Q: What surface of the target, the DNA-binding transcriptional regulator BolA, does this 93-residue minibinder cover?

The target sequence: MSVTQEIADRLEEAFAPSELSVVDDSESHRGHGGYREGGESHFNVKIRSAHFKGLNRVARHRAVHGALGPDLIGRIHALALDLDV

The starting binder: QSLFDELFEVIRKDPIVQAELRRRAKAKGYSDEETQRVVAAETKRLLKMMIKAINAEEKGEKPENLEFFQSSPVMKSLYKFVKTAVQNYRKNQ

A model of the two together, with the target as the first chain:
Amino acid sequence: MSVTQEIADRLEEAFAPSELSVVDDSESHRGHGGYREGGESHFNVKIRSAHFKGLNRVARHRAVHGALGPDLIGRIHALALDLDV
Amino acid sequence: QSLFDELFEVIRKDPIVQAELRRRAKAKGYSDEETQRVVAAETKRLLKMMIKAINAEEKGEKPENLEFFQSSPVMKSLYKFVKTAVQNYRKNQ
């Protein structure tokens, strides 16, 4: 299972989102730190979920990190997060 | 709407991080009452250290205190979280 699919699966389970986009954006970072041939190092994630209601931006980030877990987070170099209700 | 203040509030309320800091303070011999004050101060100091290390990394410099941030699963996870939050904030500016 790809890192992309693992991210998507955990976010679907945790947030039951009305919108979810997980895009491997590794090629736009070629030549920068953390780049790997074969990709899956840099991700753009968009989530829209009622679970974010009442949480500020930092609390939403914390919830996403918790849903992904330390092992999966450790396999990702960078996450760009767009989180809203 | 200071990012530092928002991060501090989340970290201050995180029971796993606070338990780790409390354990470290008690290992140094602080009383229960002293531990509460020390942990509040340590939370702010830790956050400042992490941001300084993140800034150094963005400049291509060797971050200070990286071994401390790697010293336990709790610290490692916290550092990654703070780094992600700071990076995302800066991209949206």
């Amino acid at each position: 299972m790809s890192v992309t699919q693992e991210i998507a699966d955990r976010l679907e389970e945790a947030f039951a989102p009305s919108e979810l986009s997980v895009v491997d954006d590794s090629e736009s970072h070629r030549g920068h730190g953390g780049y790997r041939e074969g990709g899956e190092s840099h991700f753009n994630v968009k989530i829209r979920s009622a679970h974010f209601k009442g949480l500020n931006r930092v609390a939403r980030h914390r919830a996403v990190h918790g849903a992904l877990g330390p092992d999966l987070i450790g396999r990702i170099h960078a996450l760009a997060l767009d989180l809203d209700v | 709407q200071s990012l530092f203040d928002e991060l501090f509030e989340v970290i201050r309320k995180d029971p796993i991080v606070q338990a780790e800091l409390r354990r470290r303070a008690k290992a140094k011999g602080y009383s229960d009452e002293e531990t509460q004050r020390v942990v509040a101060a340590e939370t702010k100091r830790l956050l400042k250290m992490m941001i300084k290390a993140i800034n150094a990394e963005e400049k291509g410099e060797k971050p200070e205190n990286l071994e401390f941030f790697q010293s336990s699963p709790v610290m490692k996870s916290l550092y990654k979280f703070v780094k992600t939050a700071v990076q995302n904030y800066r991209k949206n500016q």

A: The modelled site spans a helical face of BolA and the neighbouring loop and strand, offering charged side chains, nonpolar patches and exposed backbone. Every structure and effect described here comes from computation, not measurement.

Q: Is the binder mutant with F81L and N88Y expected to keep, gain or lose binding?

A: It is likely to lose binding. Neither it nor the starting binder has a reliable placement on BolA, so contacts cannot explain why.

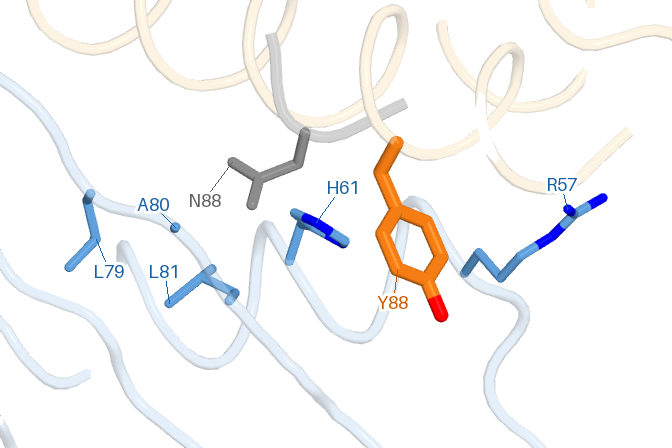
N88Y beside target R57, H61 and L79 to L81, with the old side chain gray, the new one orange and target residues blue. These views use one predicted model apiece and draw its polar contacts as dashes; a bond that most other predictions lack is treated as absent in the text.

Q: What is the consequence of V10R with N88Q?

A: Reduced binding is predicted. The binder gains a charge in helix 1 and a longer amide in helix 5, but its position remains too uncertain to assign contacts.

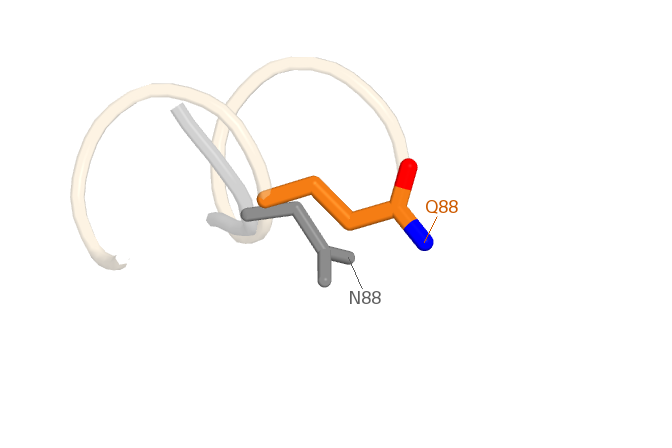
N88Q, with the old binder overlaid on the new pose and no target residue near enough to draw.

Q: Do E6R and K80R tighten or loosen the modelled complex?

A: They loosen it. One reverses a charge and the other keeps a positive one, with no dependable pose to show which matters.

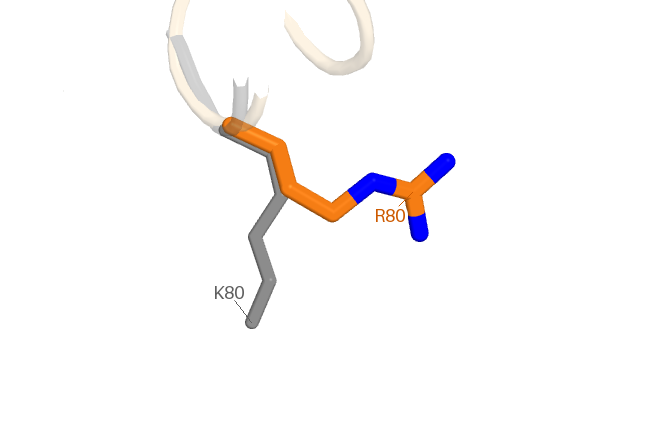
K80R, with the old binder overlaid on the new pose and no target residue within drawing range.

Q: Does E6G with D14Y help, hurt or make no difference?

A: It hurts predicted binding. Two acidic side chains disappear, and glycine may destabilise helix 1, but the placement is again too unsure to test that inference.

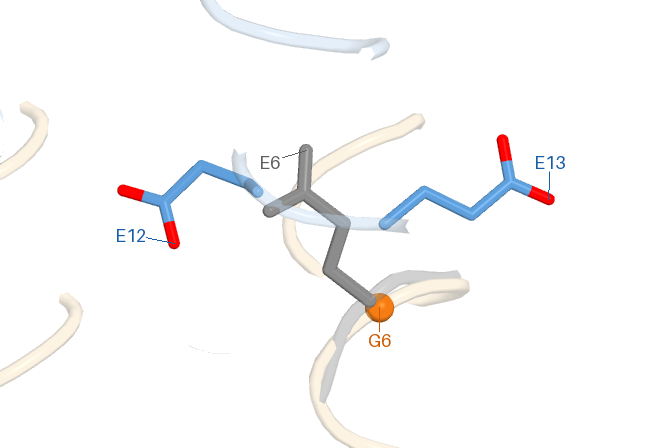
E6G near target E12 and E13, with the old binder overlaid on the new pose.

Q: What happens when the binder carries L3M and A85E?

A: Binding probably stays level, so the starting design remains the running best. This mutant does adopt a defined pose: its E85 forms a salt bridge with target R57, rests against V58 and H61, and hydrogen-bonds to H61. Binder M3 makes no consistent contact. Why the new contacts bring no gain is unclear.

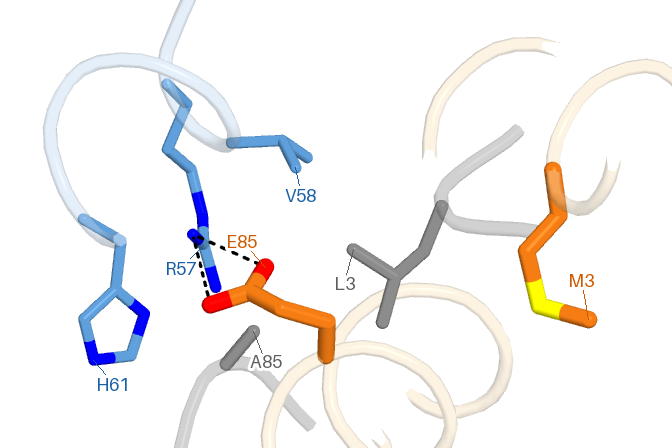
A85E and L3M with target R57, V58 and H61.

Q: Do E6A and L7I raise binding?

A: They don't; they are predicted to lower it. Helix 1 loses an acid and gains a beta-branched side chain, but no trustworthy contacts are available to explain the result.

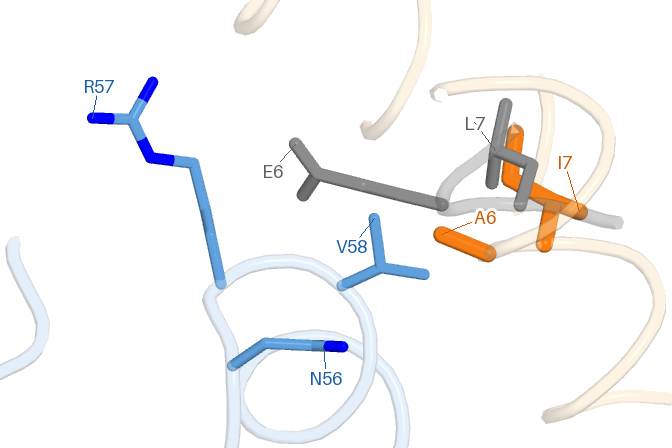
E6A and L7I with target N56, R57 and V58.

Q: Should I expect I11L with A85V to keep, gain or lose binding?

A: It is likely to gain binding, and becomes the running best. Where the starting pose is uncertain, binder V85 now sits against target H61, while binder L11 has no lasting target contact. Valine may supply nonpolar surface that alanine lacks, though an indirect contribution from L11 cannot be excluded.

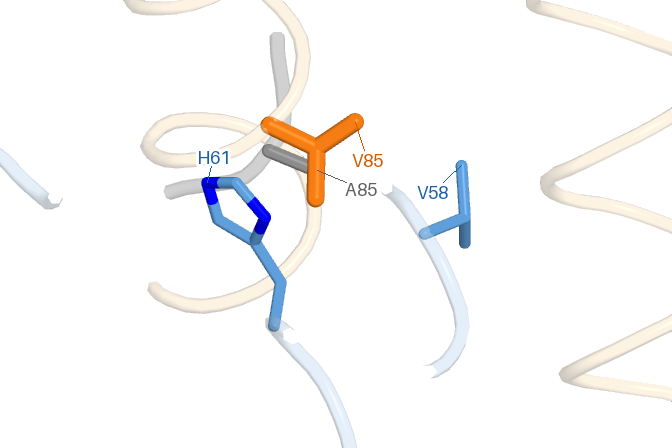
A85V with target V58 and H61.

Q: How would you summarise the effect of K83R with Y89W?

A: Enhanced predicted binding, and both mutations carry forward. Binder K83 has no steady partner, whereas R83 hydrogen-bonds to the backbone of target H77. Binder Y89 lies against target R57, which W89 only grazes. Arginine's long reach and multiple hydrogen-bond donors plausibly suit the target loop, but the two effects are not separated.

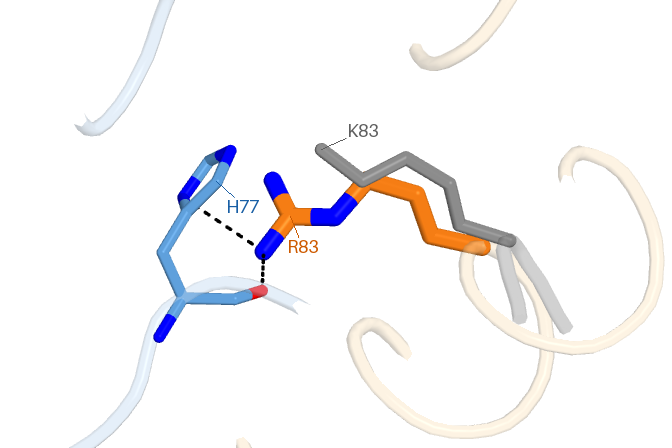
K83R with target H77.

Q: In the model, do L3Q and S77L tighten or loosen the complex?

A: They loosen it. Binder L3 brushes target R57 and V58, while Q3 brushes only R57. Binder L77 keeps serine's contact with target P70 and adds I73, but binder K80 loses its own packing against I73. Leucine may therefore crowd its neighbour. Closer contact between binder W89 and target R57 does not rescue the mutant.

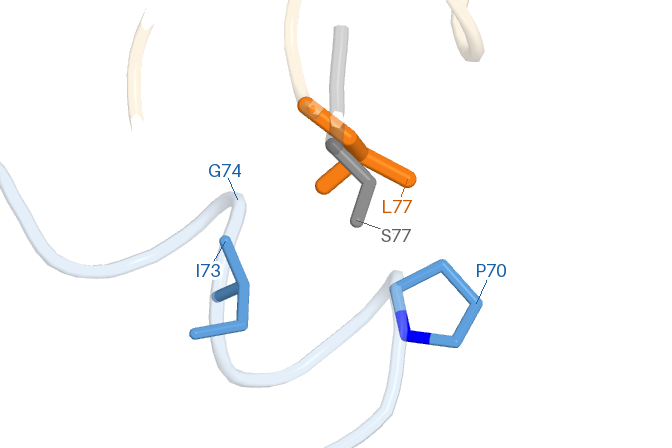
S77L with target P70, I73 and G74.

Q: How do you rate N88Q with W89Y: helpful, harmful or neutral?

A: Helpful in the prediction, making this the running best. Binder Q88 keeps asparagine's hydrogen bond to the backbone of target L81 and adds one to H61, perhaps through its extra reach. The restored Y89 settles against target R57 and H61. Elsewhere, binder S77 gains contact with target I73, and binder T84 eases away from target L79. N88Q fares poorly alongside V10R in the starting design, so it is no guarantee of improvement.

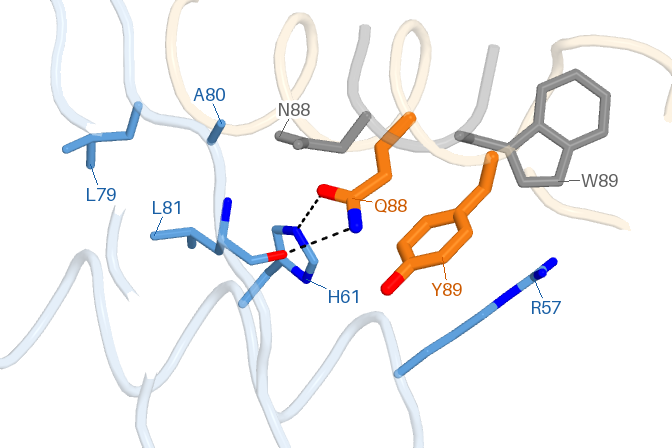
N88Q and W89Y with target R57, H61 and L79 to L81.

Q: What becomes of binding with K76L and S77A?

A: It probably improves, and both join the running best. Binder K76 skims target G74, whereas L76 has no regular partner. Binder A77 meets target P70 and I73 just as serine does, and binder Y89 loses its contact with target H61. These contacts do not explain the gain, although alanine favors helices and may suit that nonpolar patch without leucine's bulk.

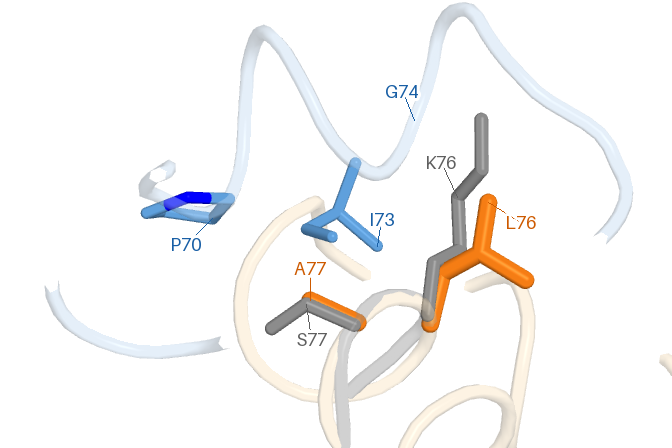
S77A and K76L with target P70, I73 and G74.

Q: Does F81T with T84M raise binding?

A: It doesn't; predicted binding falls sharply. In the running best, F81 nestles against target H61, R62 and H65, while binder T84 lightly touches target H61, H65 and L79. The mutant cannot be placed reliably at all. Losing the broad aromatic ring is a plausible cause, but the longer methionine could also interfere.

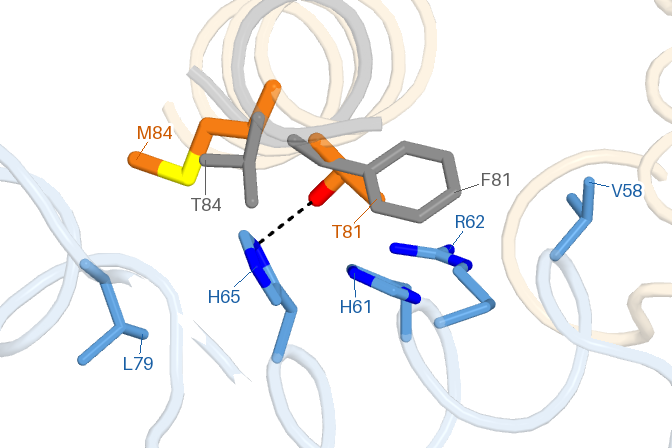
F81T and T84M with target V58, H61, R62, H65 and L79.

Q: Is R83K with Q88H expected to keep, gain or lose binding?

A: It is likely to lose binding. Binder K83 gives up arginine's hydrogen bond to the target H77 backbone. In the running best, Q88 lies against target A80 and bonds to the L81 backbone; H88 instead leans on target H61, as binder Y89 now does too. The added packing seems a poor trade for those backbone bonds.

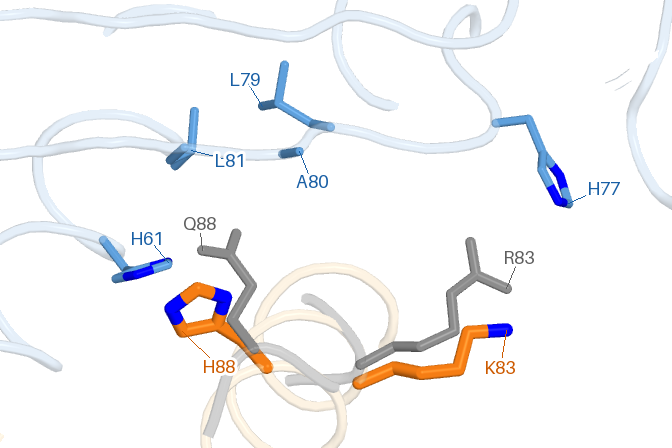
Q88H and R83K with target H61, H77 and L79 to L81.

Q: What is the binding consequence of D14L with R83E?

A: Reduced binding, by prediction. Binder D14 forms a salt bridge with target R62, which L14 can only rest against. Binder E83 loses the bond to target H77, and binder K80 loses its bond to the target G74 backbone. These polar losses apparently outweigh new packing and a hydrogen bond between binder Y89 and target H61.

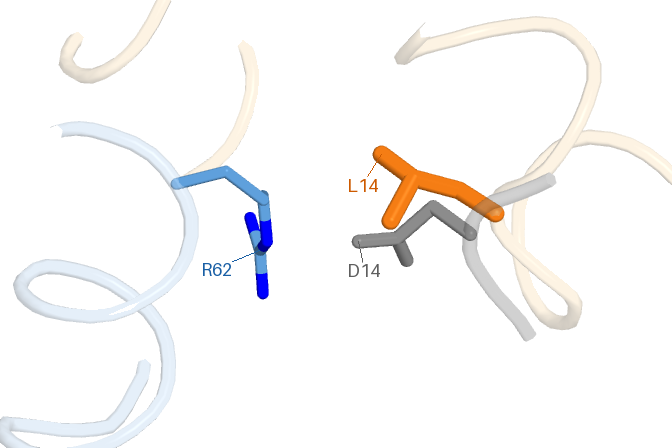
D14L with target R62.

Q: Do L7M and R12K tighten or loosen the complex?

A: Neither; modelled binding is about the same, and the running best stands. Binder M7 covers target V58 as leucine does, suggesting either nonpolar chain serves. Neither R12 nor K12 in the binder engages the target consistently. Binder Y89 gains packing and a hydrogen bond with target H61, without evident benefit.

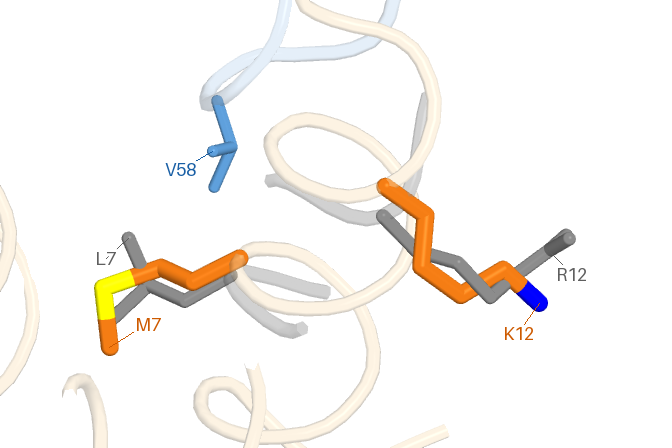
L7M and R12K with target V58.

Q: Does K80Q with F81L help, hurt or leave things level?

A: It hurts predicted binding badly. Binder K80 hydrogen-bonds to the backbone of target I73, G74 and I76. Q80 still lies against I73 but bonds only to I76, suggesting that a neutral amide holds this stretch less well than lysine's charged tip. The binder's L81 retains phenylalanine's partners, target H61, R62 and H65, though without an aromatic face. Binder T84 gains contact with target H61 and a bond to the L79 backbone, while binder E6 loses contact with target V58. Either mutation could drive the drop.

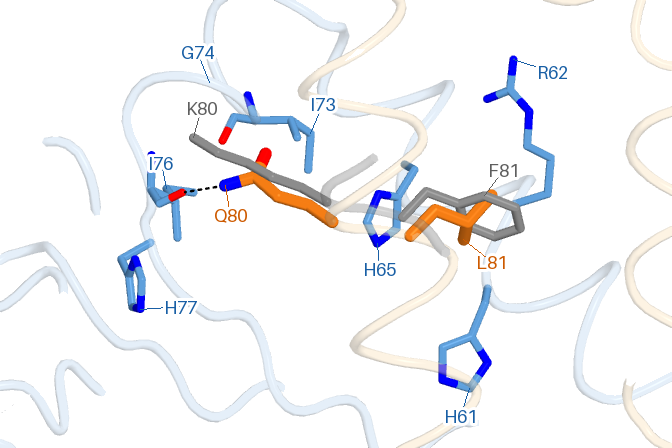
K80Q and F81L with target H61, R62, H65, I73, G74, I76 and H77.

Q: Which design is best overall?

A: The one carrying I11L, K76L, S77A, K83R, A85V and N88Q, with Y89 restored. Its predicted binding is far better than the starting design's, and its interface is modelled with confidence.

Its sequence: QSLFDELFEVLRKDPIVQAELRRRAKAKGYSDEETQRVVAAETKRLLKMMIKAINAEEKGEKPENLEFFQSSPVMLALYKFVRTVVQQYRKNQ

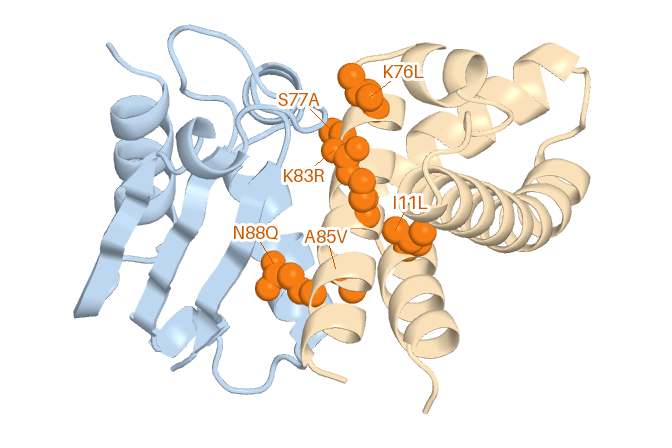
The whole final complex, with the target pale blue, the binder pale orange and side chains that differ from the start as orange spheres.

Q: What does BolA want from a binder?

A: The predictions favor an interface carried mainly by binder helix 5, although paired mutations leave individual contributions uncertain. For packing, they favor aromatic F81 against target H61, R62 and H65, nonpolar V85 against target H61, Y89 against target R57, and small A77 against target P70 and I73. Long hydrogen-bond donors reach the target's backbone: binder K80 to I73, G74 and I76, binder R83 to H77, and binder Q88 to L81.

Helix 1 and the following loop add nonpolar L7 and V10 over target V58, with acidic E6 and D14 pairing with target R57 and R62 respectively. Methionine appears tolerated at binder position 7. The predictions argue against removing those acids, putting bulk at binder position 77, giving up the ring at 81, or replacing the backbone-bonding side chains at 80, 83 and 88.